Side-chain swaps in a nanobody against a Pseudomonas furukawaii ABM domain-containing protein

The starting design was a 112-residue nanobody, modelled against an ABM domain-containing protein from Pseudomonas furukawaii. Nothing was measured in a laboratory: every structure and outcome was computed.

Target: MARFRVRAEYLEELLLLLAELAERSRQEPGCLEYGYYQSVDDPLAFSSFESWRTPADEVAHWQATHVRQALVRVAPMLHAAPEIVRAARIA

Starting nanobody: EVQLVESGGGLVQAGGSLRLSCVASGIILRSSLQAWYRQPPGNERDWVATIVGDYINIADSVKGRFTVSRDNAKNTLYLQMNSLEPEDTATYYCWDGFHRIWGQGTLVTVSS

The predicted pose of the binder on its target:
Amino acid sequence: MARFRVRAEYLEELLLLLAELAERSRQEPGCLEYGYYQSVDDPLAFSSFESWRTPADEVAHWQATHVRQALVRVAPMLHAAPEIVRAARIA
Amino acid sequence: EVQLVESGGGLVQAGGSLRLSCVASGIILRSSLQAWYRQPPGNERDWVATIVGDYINIADSVKGRFTVSRDNAKNTLYLQMNSLEPEDTATYYCWDGFHRIWGQGTLVTVSS
Repeated sequence: MARFRVRAEYLEELLLLLAELAERSRQEPGCLEYGYYQSVDDPLAFSSFESWRTPADEVAHWQATHVRQALVRVAPMLHAAPEIVRAARIA
Repeated sequence: EVQLVESGGGLVQAGGSLRLSCVASGIILRSSLQAWYRQPPGNERDWVATIVGDYINIADSVKGRFTVSRDNAKNTLYLQMNSLEPEDTATYYCWDGFHRIWGQGTLVTVSS
């Protein structure tokens, strides 16, 4: 899961990048769910939700070329460093 | 204990160079993502550069003057700053995204 806030001048570009990243990520082995969500209260605030079959599949995602390229592309668009949280499902 | 420690800041004249170091302990930098941020006096932190694996992006305002690199054997991140200008004056921070940790910062002052 990630939380991030985009600089206003990059909003349209970020939306296109996130759509492409989500589409490619859903095709990865072990991807169960993958989505980006725009806050209804702050249109510049975003969250991700991702679910992976195994921890190894999640590690492979973070090492994938398309993910690493997206991470460096998105860096100038964000207001601050993103918050990245990794969690296990309990319910 | 996971820790990032910056060093290499100081006072330098415009046109000069500095190399900042960020030494990591308790984590392996190669398997994560890192960035440099800077905070000018009285302003918010600004993104400077990001490195993840072999991929690098550098802020347009410093592109061609700053380079980022990582020495995996020393588990150390570097920021090479050339052709420094007074507007580069800031506290520089290294950040590791997967471990969600910041260094303490190192001050760079560029005099005219």

Numbering runs sequentially along each chain, not by an antibody scheme. The nanobody's CDR2 lay along the target helix bearing Arg68 and Val72, while CDR3 reached the target's Trp62, Ala81, Pro82 and Ile84. Framework residues Tyr37, Trp47 and Trp102 covered the target's Ala75, Pro76 and Ala81. All swaps were in the nanobody, and each mutant was made from and compared with the parent, the best design up to that point.

1. Y55W+N57G changed CDR2, where Tyr55 rested on the target's Arg68, Gln69 and Val72, and Asn57 hydrogen-bonded to the Val72 backbone. In prediction, the mutant looked like a large step backward. No reliable pose emerged. Glycine cannot make that side-chain bond, but the bulkier tryptophan may also have mattered.

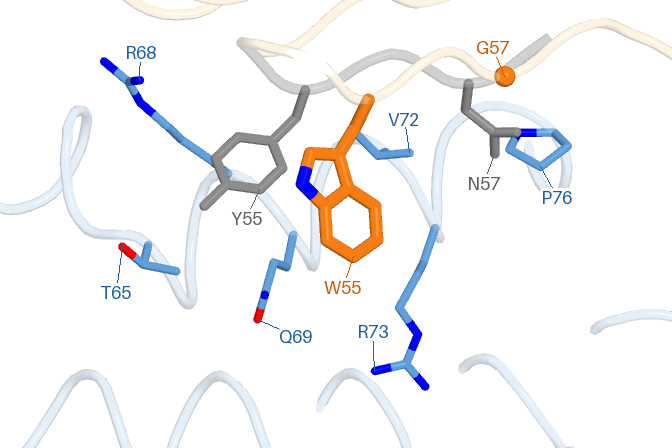
Y55W+N57G near target Arg68, Gln69 and Val72, with old side chains gray, new ones orange and target residues blue. These views use one predicted model apiece and draw its polar contacts as dashes; a bond that most other predictions lack is treated as absent in the text.

2. T50W replaced a CDR2 threonine that grazed the target's Val72 and Ala75. By the model's reckoning, the mutant was a far weaker binder than the parent. It could not be placed with confidence, probably because an indole ring needs more room than the helix left.

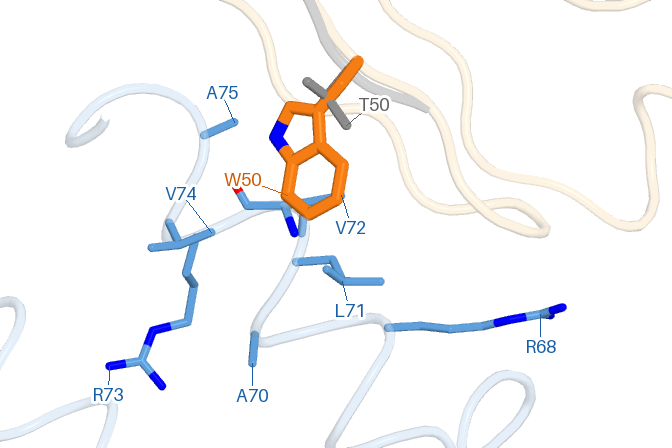
T50W, overlaid on the parent's pose, near target Leu71, Val72 and Ala75.

3. R30Y+F98L altered Arg30 in CDR1, which brushed the target's Arg68, and Phe98 in CDR3, which lay against its Trp62 and Ile84. The pair greatly weakened the predicted association. The pose became uncertain; lost aromatic packing on Trp62 was plausible, though neither swap was tested alone.

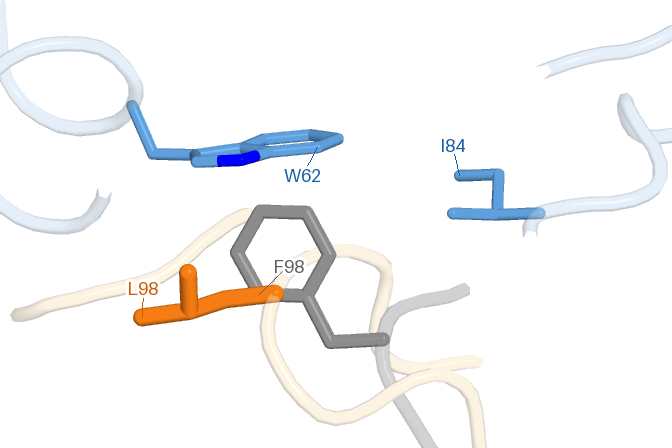
F98L beside target Trp62 and Ile84.

4. V52E+N57W removed a CDR2 valine touching the target's Arg68 and Leu71, along with the asparagine bonded to its Val72 backbone. This made the modelled interaction much weaker, with no dependable pose. A charge near leucine and a large ring in place of the bonding amide were both possible causes.

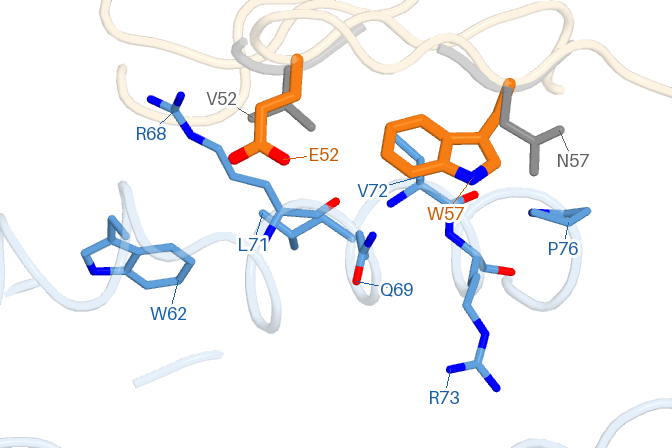
V52E+N57W, overlaid on the parent's pose, near target Arg68, Leu71 and Val72.

5. G53I+I56L changed two CDR2 residues that only skimmed the target, Gly53 at Arg68 and Ile56 at Val72. The computed binding outlook was strongly negative, and no trustworthy complex formed. Glycine permits backbone turns that a branched residue resists, so the loop may have been strained.

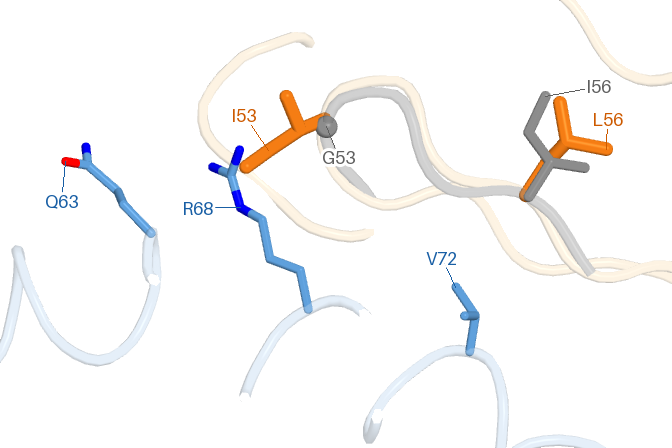
G53I+I56L, overlaid on the parent's pose, near target Gln63, Arg68 and Val72.

6. G53D+Y55L replaced the same glycine and the tyrosine lying across the target's Arg68, Gln69 and Val72. Predicted binding was worse than the parent's. Asp53 formed a salt bridge with Arg68, and Leu55 kept the tyrosine's partners, while contact with the target's Leu71 passed from the nanobody's Val52 to Phe98. These contacts did not explain the decline.

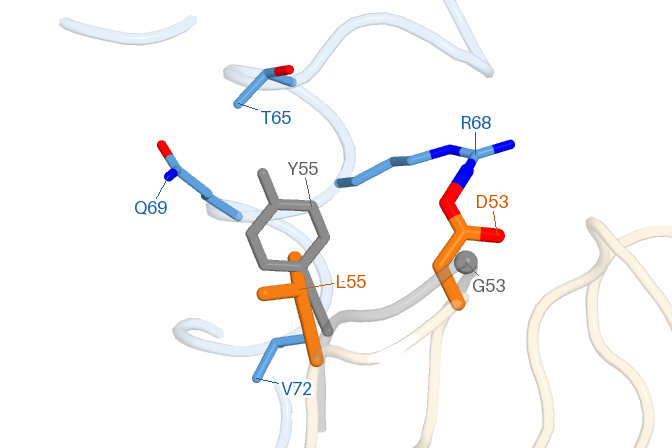
G53D+Y55L beside target Arg68, Gln69 and Val72.

7. G97F added a ring in CDR3, where glycine had made only glancing contact with the target's Ile84. The mutant looked like a major setback in the model, which found no convincing pose. Crowding or a distorted loop could have been responsible.

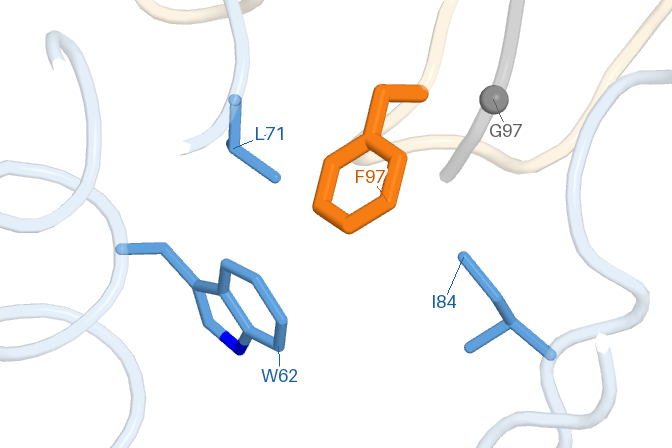
G97F near target Trp62, Leu71 and Ile84.

8. F98K exchanged the ring on the target's Trp62 and Ile84 for a flexible, charged chain. The model judged the mutant a far weaker binder and could not settle on a pose. Lysine probably made a poor substitute for a flat group against tryptophan.

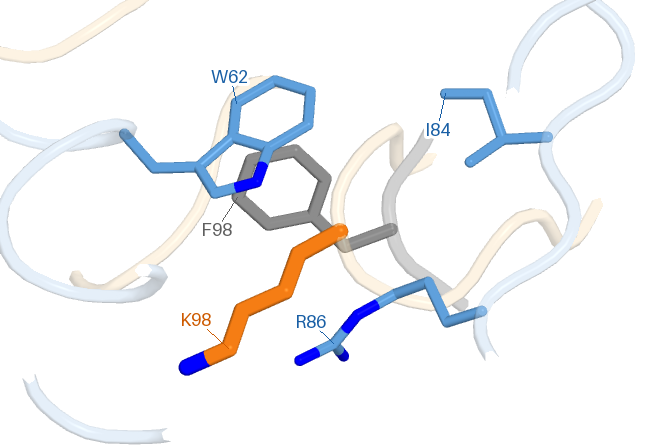
F98K near target Trp62, Ile84 and Arg86.

9. V52S put a small hydroxyl side chain where valine met the target's Arg68 and Leu71. It sharply weakened the predicted association, leaving no credible pose. A polar group may have been costly in this partly greasy spot.

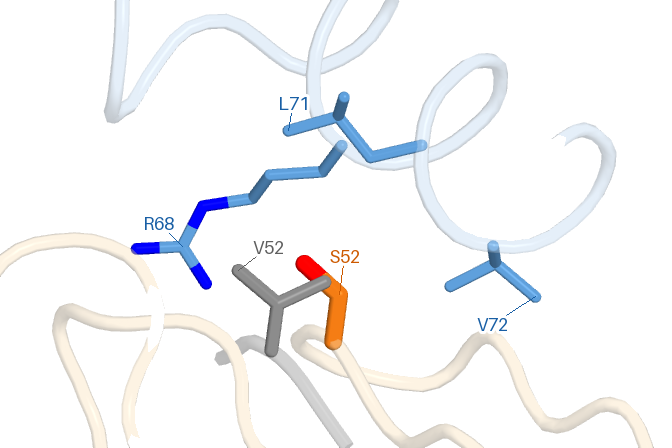
V52S near target Arg68, Leu71 and Val72.

10. S31L+R100N changed Ser31 in CDR1, which had no consistent target contact, and Arg100 in CDR3, which grazed the target's Ile84 and Val85. The pair made the modelled interaction stronger, and the mutant became the parent. Asn100 packed on Ile84 and hydrogen-bonded to its backbone, while Leu31 brushed the target's Gln63 and Arg68. The nanobody's Leu33, Tyr55 and Trp95 gained contacts with Trp62, Gln69 and Ile84, respectively. A short amide plausibly suited the target's strand, although the two swaps were not separated.

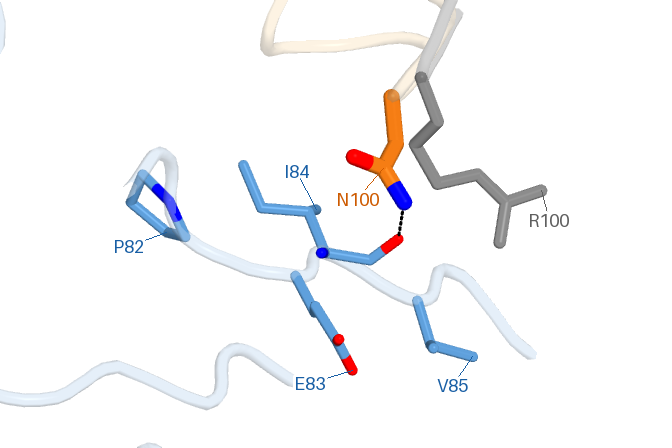
R100N beside target Pro82, Glu83, Ile84 and Val85.

11. V52A trimmed the valine, which in this parent rested on the target's Arg68. The computed binding outlook was positive, and the swap was carried forward. Alanine kept that contact, while the nanobody's Tyr55 reached the target's Thr65 and Phe98 reached its Val59. Less bulk may have let the surfaces settle together. Serine's earlier result suggested a need for nonpolar character too, though it came from a different parent.

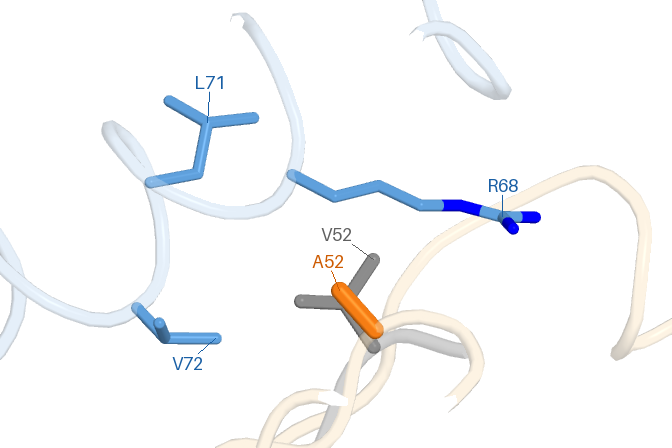
V52A near target Arg68, Leu71 and Val72.

12. G53Q gave a long polar side chain to the glycine at the edge of the target's Arg68. Predicted binding was far worse than the parent's, and the pose was unresolved. With isoleucine, aspartate and glutamine all appearing in poorer mutants, this position seemed to need glycine's compactness or flexibility.

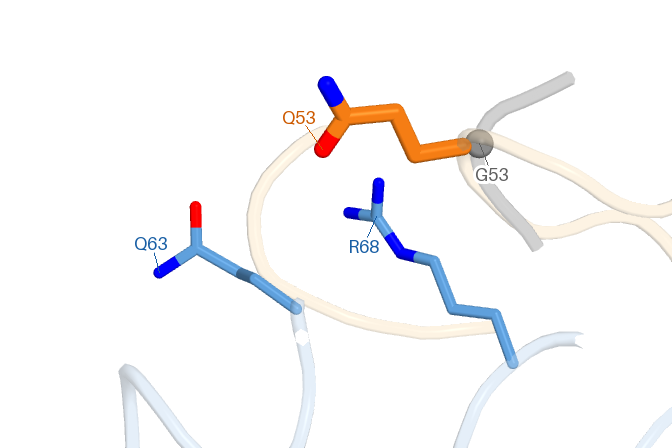
G53Q, overlaid on the parent's pose, near target Gln63 and Arg68.

13. L33I+F98D changed Leu33 in CDR1, which touched the target's Trp62 and Leu71, and Phe98, now against its Glu58, Val59, Trp62 and Arg86. The modelled mutant looked like a large step backward. Ile33 kept both contacts. Asp98 hydrogen-bonded to Trp62 and made a salt bridge and a backbone hydrogen bond with Arg86, but lost Glu58 and Val59. A short acid near Glu58 may have cost more than those bonds returned.

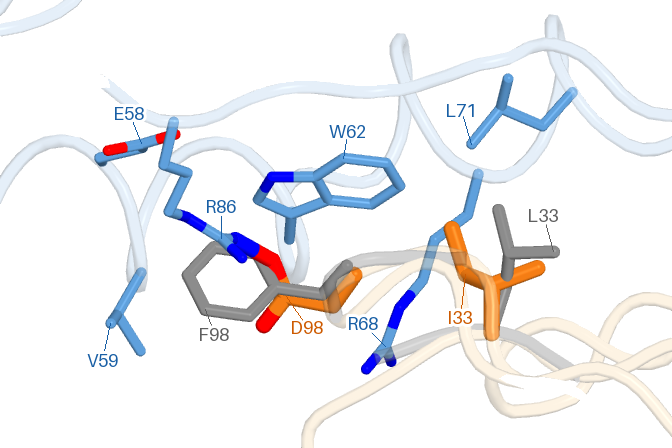
L33I+F98D among target Glu58, Val59, Trp62, Leu71 and Arg86.

14. L33A+F98R replaced the same leucine and phenylalanine, both in contact with the target's Trp62. By the model's reckoning, this mutant was a stronger binder, and it became the parent. Arg98 formed a salt bridge with the target's Glu58, packed on Trp62 and hydrogen-bonded through its backbone to Arg86, despite their like charges. Ala33 kept Trp62 but gave up Leu71, and the nanobody's Arg30 lost a backbone hydrogen bond to the target's Arg68. Unlike lysine, tried on the starting design, arginine has a flat charged group that may suit both tryptophan and glutamate. Its share of the gain was not isolated from alanine's.

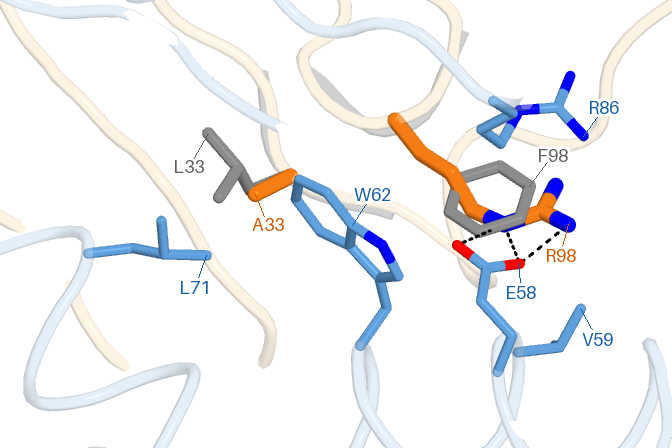
L33A+F98R among target Glu58, Val59, Trp62, Leu71 and Arg86.

15. Y55L, now alone, replaced a tyrosine that covered the target's Thr65, Arg68, Gln69 and Val72 and hydrogen-bonded to Gln69. It did not appreciably alter the predicted association, so tyrosine stayed. Leucine lost Thr65 and the hydrogen bond but kept the other packing, which was apparently sufficient. This hinted that G53D had been the costly swap in the sixth mutant.

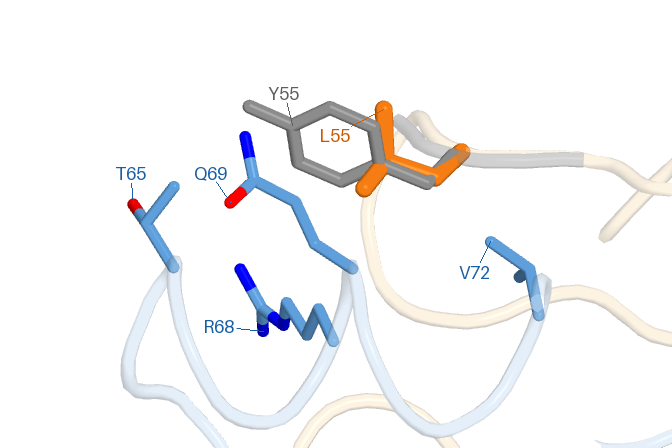
Y55L beside target Thr65, Arg68, Gln69 and Val72.

16. T50V exchanged a hydroxyl for a methyl on the threonine now packed against the target's Val72. The modelled interaction was neither stronger nor weaker, and threonine was retained. Valine added contact with the target's Ala75. Considered alongside tryptophan, it suggested that size mattered more here than polarity.

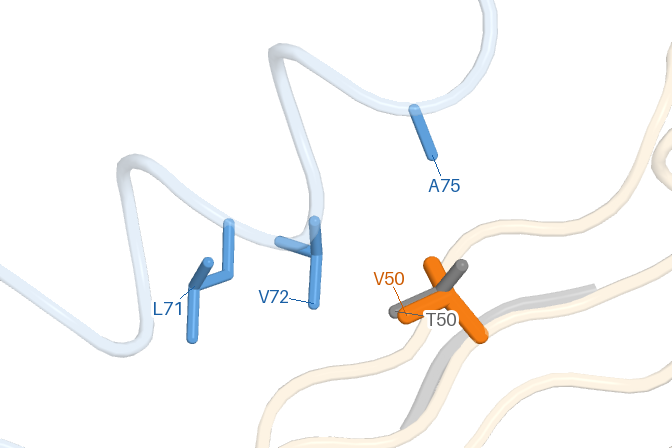
T50V beside target Leu71, Val72 and Ala75.

17. L31M+N100I changed Leu31, by now on the target's Val59, and Asn100, which lay against its Glu83 and Ile84 and hydrogen-bonded to Glu83. The computed binding outlook was negative. Both new residues kept the packing, but isoleucine could not make the bond. The nanobody also lost Tyr37's hydrogen bond to the target's Ala81, Trp95's contact with Ile84 and Arg98's packing on Glu58. Removing a polar anchor may have loosened the interface, though methionine could have contributed.

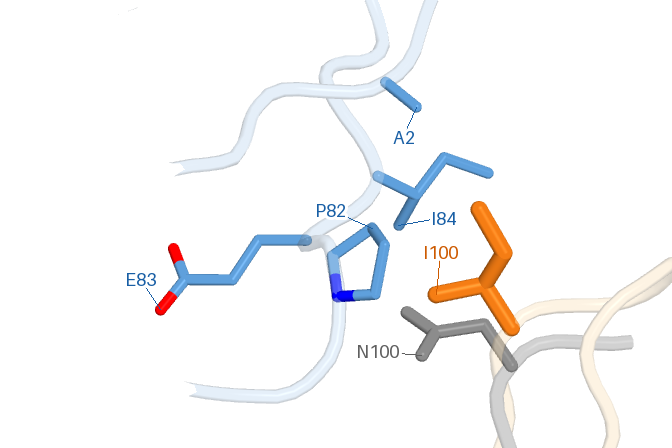
N100I beside target Pro82, Glu83 and Ile84.

18. I56L moved the branch point of a CDR2 side chain that just reached the target's Val72. Predicted binding was on par with the parent's, and the swap was not kept. Leucine made equally little contact, which pointed to G53I as the likelier problem in the fifth mutant.

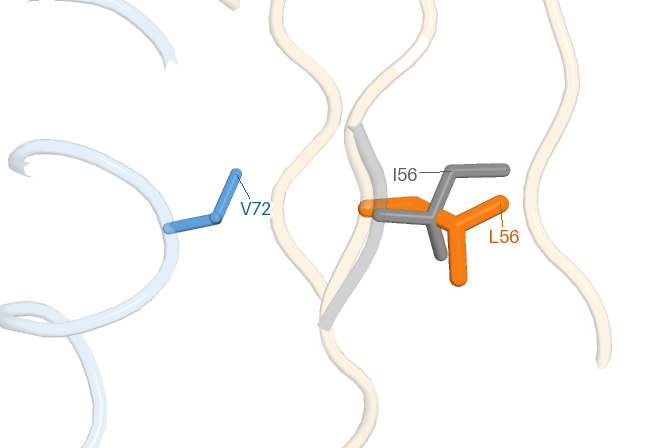
I56L near target Val72.

19. S32A+I56T changed Ser32 in CDR1, which skimmed the target's Trp62, and the same isoleucine near its Val72. In prediction, the mutant looked much like the parent, which remained in place. Both new residues stayed marginal to the interface, presumably too remote to matter.

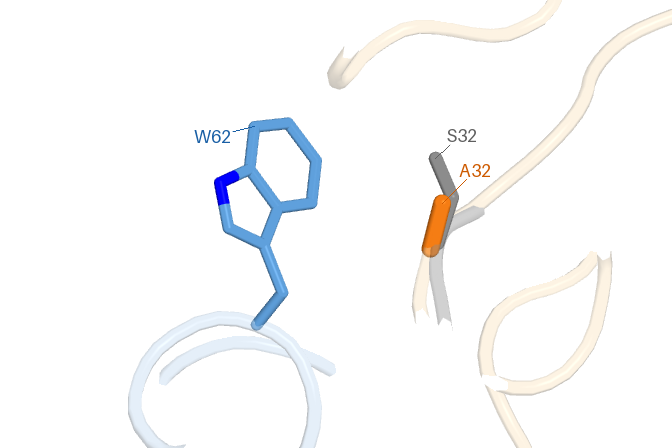
S32A near target Trp62.

The best design overall was the fourteenth mutant, carrying S31L+L33A+V52A+F98R+R100N. Its interface was modelled with confidence, and its predicted binding was far better than that of the starting design.

Final nanobody: EVQLVESGGGLVQAGGSLRLSCVASGIILRLSAQAWYRQPPGNERDWVATIAGDYINIADSVKGRFTVSRDNAKNTLYLQMNSLEPEDTATYYCWDGRHNIWGQGTLVTVSS

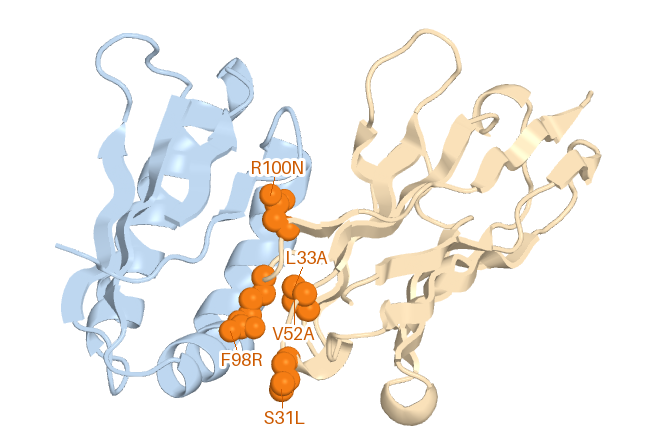
The final complex, with the target pale blue, the nanobody pale orange and side chains that differ from the start as orange spheres.

Against this target, the predictions favored a compact CDR2 along the Arg68 to Val72 helix: threonine or valine at nanobody position 50, alanine at 52, glycine at 53 and tyrosine or leucine at 55. Asn57 held the target's Val72 backbone, although it was never swapped alone. The nanobody's Tyr37, Trp47, Trp95 and Trp102, all untested, supplied aromatic cover from the target's Ala75 to Ile84.

Around the target's Glu58, Val59 and Trp62, the predictions favored arginine at nanobody position 98 together with alanine at 33. They also favored leucine at 31 paired with a hydrogen-bonding asparagine at 100, facing the target's Glu83 and Ile84. Nanobody positions 32 and 56 tolerated modest changes. The choices to avoid were large rings at 50 or 97, polar residues at 52, side chains at 53, and lysine or probably aspartate at 98. A new salt bridge alone was no assurance of better predicted binding.